Interviewer: The target is a tail assembly chaperone, with this sequence: MATKTTTARKPAAKKQPSAAELARREAQSKRDTGAPQPVHVEVMGIALDVDPTDVDDFDAMVAMEQGDYRPMLELLIPDEGEREAALTALREESGKLRYSKVVEFVQSVFQSLRQGN

The starting minibinder is: SDAFVERTLRYARAAMAFRYLITGRPAEEVVDQTWPDALAHLERQGASPEQLDAVRRTARESRDDLIAELRSLRQ

This is the structural model for those sequences.
């Protein structure tokens, strides 16, 4: 079965130490300032780690209220390759990506973040 | 115009609800912190000084109502 994981799992001690080191330093800095921690979310077979402070962007919220979910998708999944993989996972077999599926995905992520609050 | 202010208030309220429910910060803090972001957004969109002043006035006049509205989301 093809994995639906859109966020790379951190294998123990196998991957580049500098990436893991940077993540640890950032997490430690956020704890020291009292900033919120990333929330792991799995929605529609897609796994994300979402930092609530990264999606707290007024311009992206306005775009979303206007029906344009692309700015918010870029905040939720900053890496273009991972973002395209997530959108591909939402496509029908025909290749069609329904707007309602994108909306459902983003709204479900927000619902998961709200419940973790 | 009144339409401009009403649209801005709609977007600000949506952002406030999002922030309040996602972050859990106090309603007063969310309201007071959202308006600077909304004004910055409008300035980047080319809003006139008169439009920005109208939004600032609306922010002051609506503050208590918005705080109460946010708190009702958690009842």
């Amino acid at each position: 079965m093809a994995t639906k994981t859109t966020t790379a799992r951190k294998p123990a001690a196998k991957k580049q130490p500098s990436a893991a080191e940077l993540a640890r330093r950032e997490a430690q800095s956020k704890r020291d300032t009292g900033a919120p921690q990333p929330v792991h979310v799995e929605v529609m077979g897609i796994a994300l780690d979402v930092d609530p402070t990264d999606v707290d962007d007024f311009d992206a919220m306005v775009a979303m209220e206007q029906g344009d979910y692309r700015p918010m998708l870029e905040l939720l999944i900053p890496d273009e390759g991972e973002r395209e993989a997530a959108l591909t996972a939402l496509r029908e077999e025909s290749g069609k990506l329904r707007y309602s599926k994108v909306v459902e995905f983003v709204q479900s992520v927000f619902q998961s973040l709200r419940q973790g609050n | 115009s009144d339409a401009f202010v009403e649209r801005t208030l709609r977007y600000a309220r949506a952002a406030m609800a999002f922030r309040y429910l996602i972050t859990g910060r106090p309603a007063e803090e969310v309201v007071d912190q959202t308006w600077p972001d909304a004004l910055a957004h409008l300035e980047r969109q080319g809003a006139s000084p008169e439009q920005l002043d109208a939004v600032r006035r609306t922010a002051r006049e609506s503050r208590d109502d918005l705080i109460a509205e946010l708190r009702s989301l958690r009842q």

Designer: Every structure here, and every gain, loss or tie, is computed rather than measured.

Interviewer: What does R19I, in the binder's first helix, do?

Designer: Predicted affinity falls with R19I, so the starting design stays. The binder's R19 lies against the target's D56 and forms a salt bridge with it. Isoleucine has no charge to offer that aspartate, which may be why the candidate cannot be placed reliably on the target.

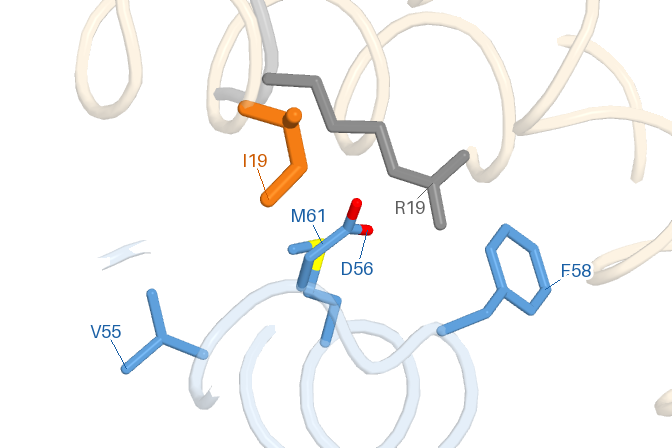
R19I near target V55, D56, F58 and M61, with the old side chain gray, the new one orange and target residues blue. Only one of the repeated predictions is pictured each time, with dashes for its possible hydrogen bonds; a bond that most other predictions lack is treated as absent in the text.

Interviewer: How about H41F in helix 2, with L73M in helix 3?

Designer: The modelled interface improves, and this pair becomes the current lead. F41 gives up histidine's hydrogen bond to target D59 but still rests on target F58 and V62, hydrophobic neighbours that plausibly suit phenylalanine better. Position 73 makes no lasting target contact before or after, though neither mutation is tested alone.

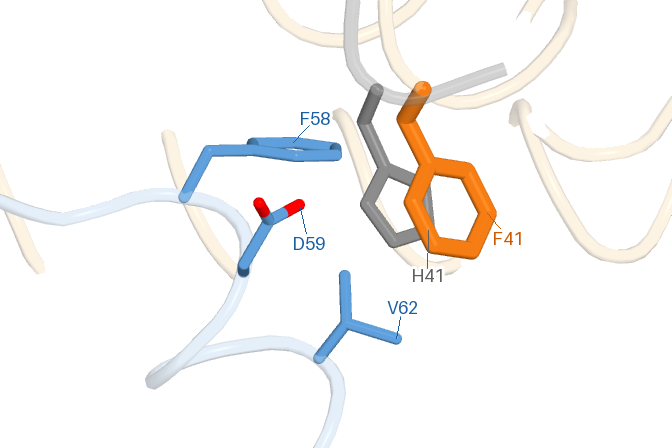
H41F beside target F58, D59 and V62.

Interviewer: What happens with Y11D and I22L, both in helix 1?

Designer: That candidate is expected to be a much weaker binder. D11 retains tyrosine's contact with target V62 and its hydrogen bond to Q66, but loses E65, which may repel another acid. L22 stays on target L113 while letting go of F110 and R114. A new contact between binder A12 and target F58 apparently cannot compensate.

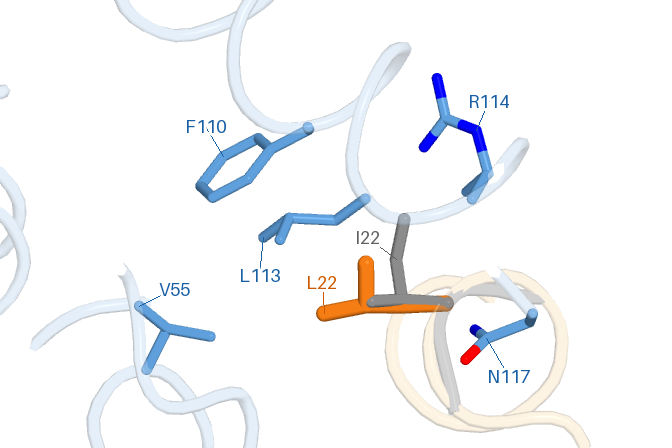
I22L near target F110, L113 and R114, with the old binder laid onto the new pose.

Interviewer: And Q33Y with R44K, in helix 2?

Designer: They come out ahead in the prediction, and both join the current lead. Y33 hydrogen-bonds to target D56 as glutamine does, and also packs against it. K44 preserves arginine's salt bridge to target D59. The added packing is a possible explanation, but the credit belongs to the pair.

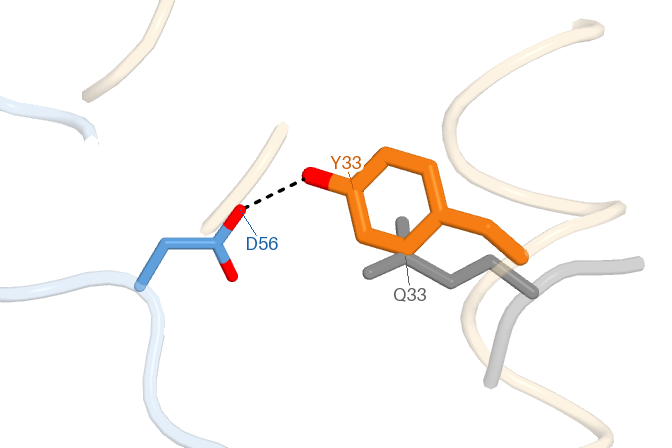
Q33Y next to target D56.

Interviewer: What comes of combining I22F and F41M?

Designer: Predicted affinity falls sharply. In the current lead, I22 sits against target F110, L113 and R114, while F41 covers target F58 and V62. The candidate has no dependable bound arrangement. A ring might crowd the first site, and flexible methionine might cover the second less well, but their effects cannot be separated.

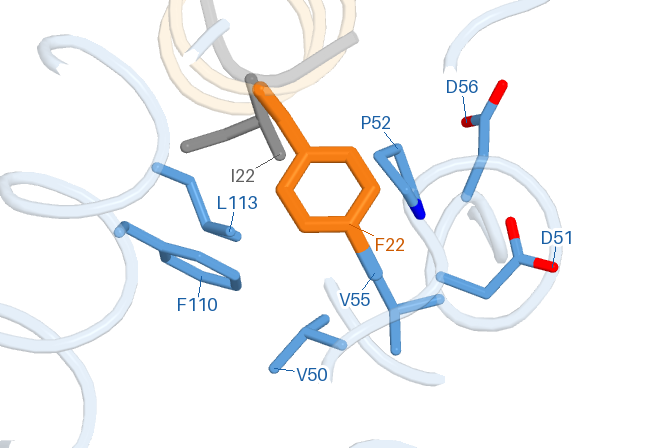
I22F among target P52, V55, F110 and L113.

Interviewer: How does Y11W fare?

Designer: It comes out far behind in the prediction. Tryptophan still lies on target V62 and E65, but tyrosine's hydrogen bond to Q66 disappears. Binder I22 also loses its packing on target F110, and binder Y33 its packing on target D56, suggesting that the larger ring disturbs the fit well beyond its own site.

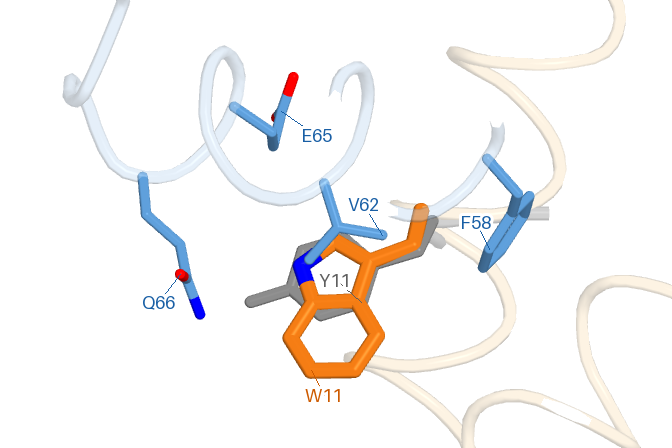
Y11W with target F58, V62, E65 and Q66.

Interviewer: What about A12K, one position along?

Designer: The modelled interface deteriorates badly with A12K. The alanine only grazes target F58, and with lysine there the binder has no convincing placement. A long, charged side chain is probably hard to accommodate beside that aromatic ring.

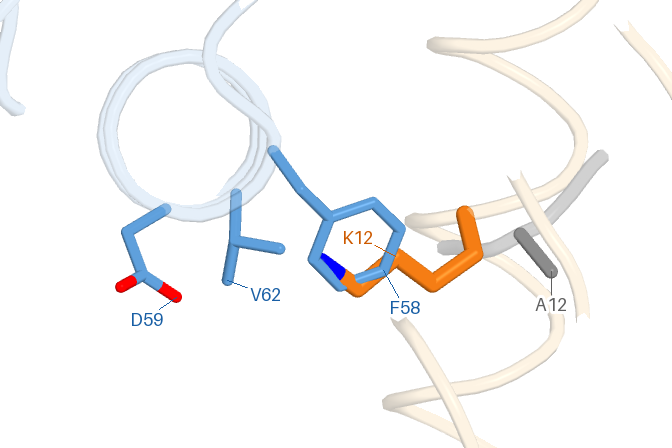
A12K near target F58, D59 and V62, with the variant laid onto the earlier design's pose.

Interviewer: Suppose R19W is paired with D37L in helix 2?

Designer: A far weaker binder is expected. The pair removes R19, which forms a salt bridge with target D56 and touches M61, along with binder D37, which leans on target F58. The resulting complex is too uncertain to read new contacts from. Losing the arginine is a reasonable suspect given R19I, although D37L may contribute.

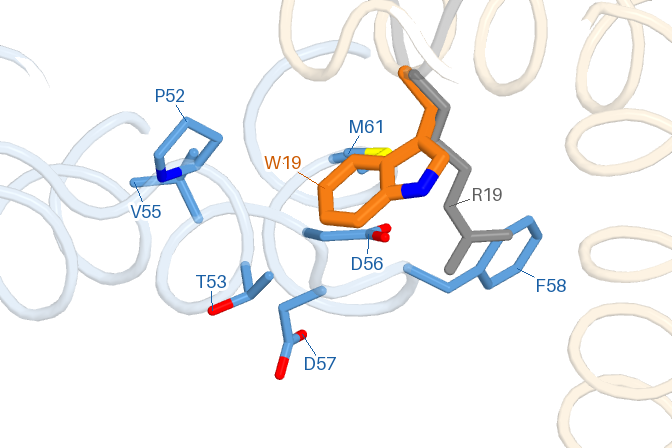
R19W near target D56, F58 and M61, with the variant superimposed on the earlier design's pose.

Interviewer: What does T23I do, toward the end of helix 1?

Designer: Predicted affinity rises substantially, and T23I is carried into the current lead. Threonine only brushes target P36, P52 and D56, whereas isoleucine settles against P52, V55 and D56. Replacing a small polar side chain with a larger hydrocarbon probably extends the buried hydrophobic surface. The gain comes even though binder Y33 stops packing against target D56 and binder A38 leaves target F58.

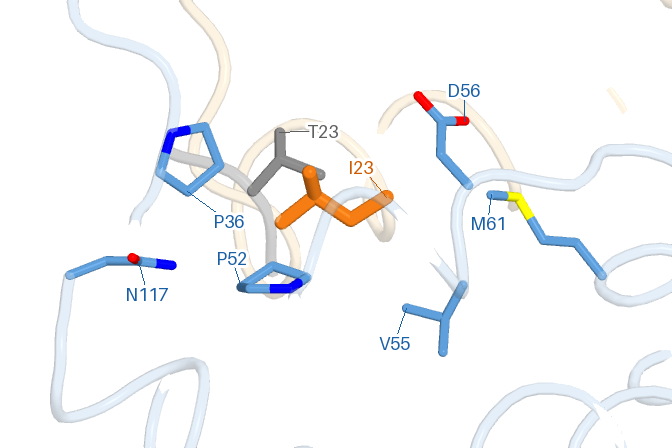
T23I among target P36, P52, V55 and D56.

Interviewer: What is the result of Y11S?

Designer: It comes out behind in the prediction. Serine makes a hydrogen bond to target E65, but gives up the ring's packing on V62 and E65 and the bond to Q66. Binder A14 loses its contact with E65 too. A hydroxyl alone seems a poor substitute for tyrosine's reach and surface.

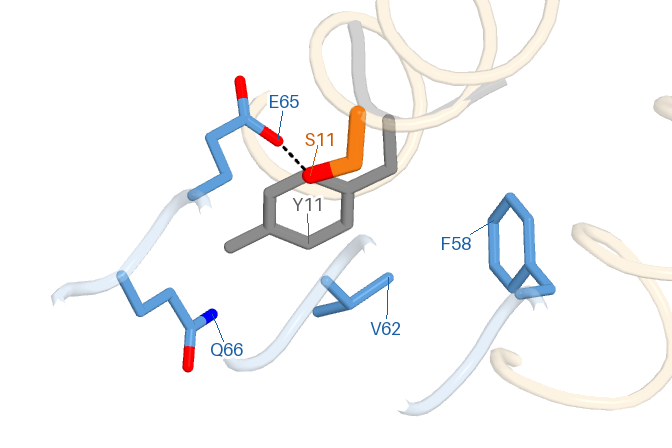
Y11S beside target V62, E65 and Q66.

Interviewer: And two asparagines in helix 1, F18N and I22N?

Designer: Together they make the modelled interface deteriorate severely. Binder F18 nestles among target V55, M61, M64 and F110, while N18 touches only M61. N22 keeps target F110 and gains a hydrogen bond to R114, but no longer packs on L113 or R114. Burying polar amides in this largely oily patch probably costs more than the new bond returns.

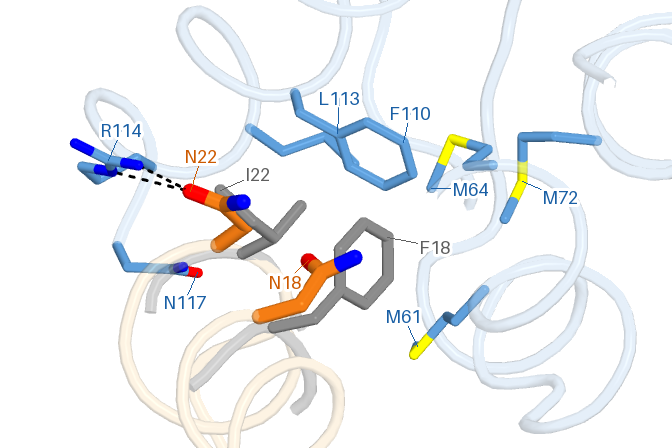
F18N and I22N with target M61, M64, F110, L113 and R114.

Interviewer: How do F18L and the loop mutation R25E turn out?

Designer: There is a large fall in predicted affinity. L18 reaches target M61 and F110 but misses V55 and M64. R25E replaces a salt bridge to target D56 with a like charge close by. Binder R19 also loses target M61, and binder I23 loses target P52, despite fresh packing elsewhere on the target's Q66 and F58. Poorer filling and charge repulsion could both matter.

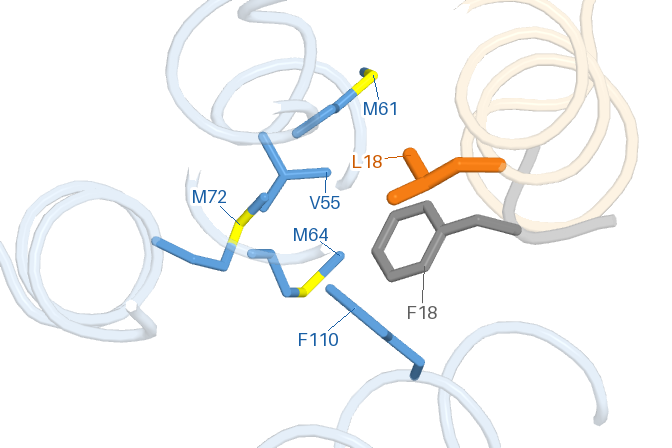
F18L among target V55, M61, M64 and F110.

Interviewer: What if A14R accompanies I22L in helix 1?

Designer: The candidate lands far behind the current lead in the prediction. R14 keeps alanine's contact with target E65 and adds a salt bridge, which looks favorable. However, L22 loses target R114, and binder I23 loses target V55. Leucine branches differently from isoleucine and may fit less snugly, or arginine's bulk may displace the helix.

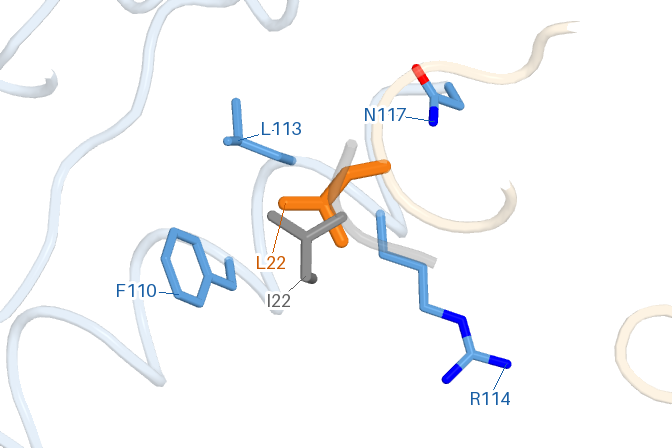
I22L beside target F110, L113, R114 and N117.

Interviewer: What does R19K do by itself?

Designer: It is expected to give a much weaker binder. Arginine both pairs with target D56 and packs against D56 and M61, while the lysine candidate has no well-defined binding position. Positive charge alone therefore seems insufficient. Taken with isoleucine and tryptophan, this suggests that the site needs arginine's length and its flat, hydrogen-bonding end group.

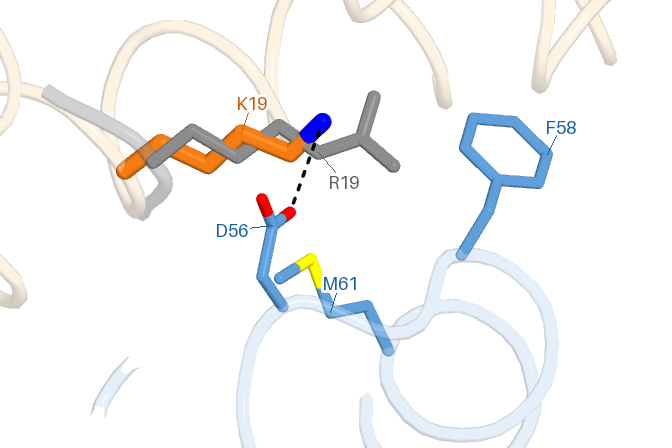
R19K with target D56, F58 and M61.

Interviewer: How does F41Y compare?

Designer: Predicted affinity is about unchanged, so the current lead keeps phenylalanine. Either ring rests on target F58 and V62, and the extra hydroxyl appears to bring neither benefit nor penalty.

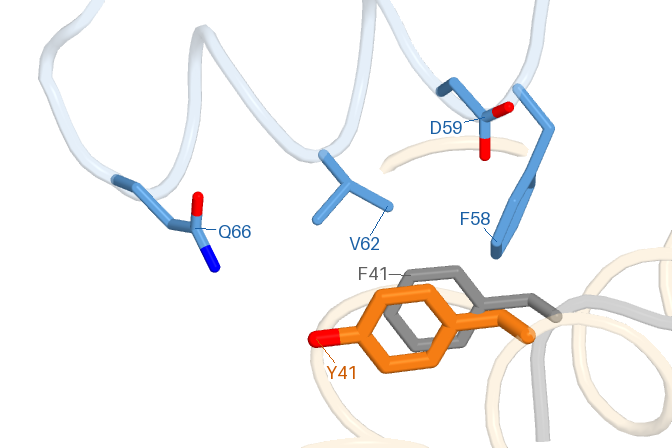
F41Y near target F58, D59, V62 and Q66.

Interviewer: And A12V?

Designer: The modelled interface deteriorates with valine. Alanine's faint touch on target F58 gives way to no consistent contact, and binder I23 loses target V55. Meanwhile, binder R10 gains packing and a salt bridge with target E65, and binder Y11 packs on target Q66. These mixed changes do not clearly explain the result.

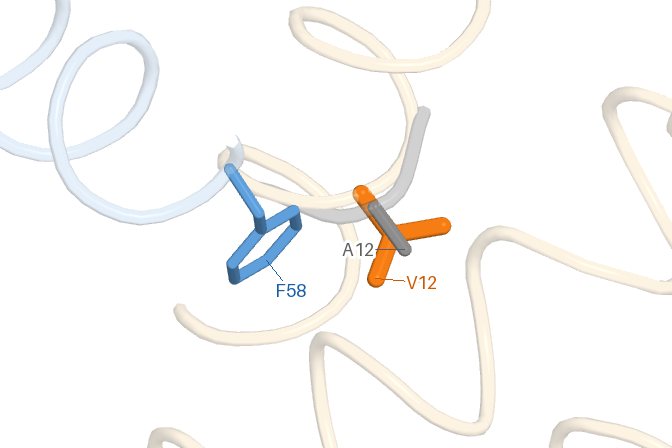
A12V beside target F58.

Interviewer: What about L21R in helix 1, with R74Y in helix 3?

Designer: Predicted affinity falls, and the binder shifts on the target. L21 lies along target R114 and makes a backbone hydrogen bond to N117; R21 loses both and brings a positive charge near R114. Y74 drops arginine's hydrogen bond to the backbone of target N117. Repulsion and lost contacts probably outweigh the new packing of binder Y11 and A38 on target Q66 and F58, respectively.

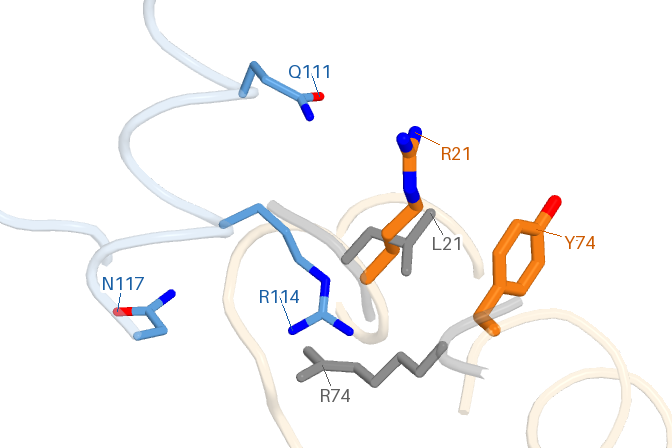
L21R and R74Y near target Q111, R114 and N117.

Interviewer: Which design is best overall?

Designer: The one carrying T23I, Q33Y, H41F, R44K and L73M. It is expected to be a much stronger binder than the start, and its interface is predicted with confidence.

Its sequence is: SDAFVERTLRYARAAMAFRYLIIGRPAEEVVDYTWPDALAFLEKQGASPEQLDAVRRTARESRDDLIAELRSMRQ

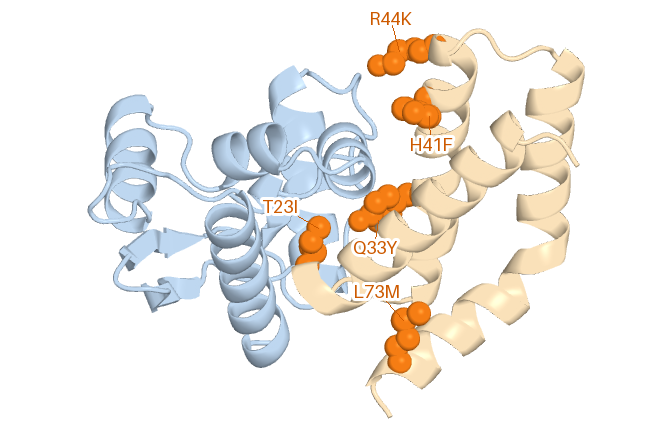
The whole final complex, with the target pale blue, the binder pale orange and side chains that differ from the start as orange spheres.

Interviewer: So what does this target want from a binder?

Designer: The predictions favor a hydrophobic core supplied by helix 1. That means an aromatic F18 against target V55, M61, M64 and F110, a branched I22 against target F110, L113 and R114, and I23 against target P52, V55 and D56. Binder Y11 supplies a ring for target V62 and E65 and a hydrogen bond to Q66. On helix 2, phenylalanine or tyrosine at 41 covers target F58 and V62, with binder A15, T34 and D37 also surrounding F58.

They also favor polar partners for the target's aspartates: binder R19, R25 and Y33 for D56, and a positive residue at 44 for D59. At the target's end, binder L21 and R74 make hydrogen bonds involving the backbone with N117.

Single mutations argue against replacing binder R19, enlarging A12, or trading Y11 for a smaller or larger side chain. Paired mutations suggest, less firmly, avoiding polar or reshaped side chains at binder positions 18 and 22, negative charge near target D56, and positive charge near target R114.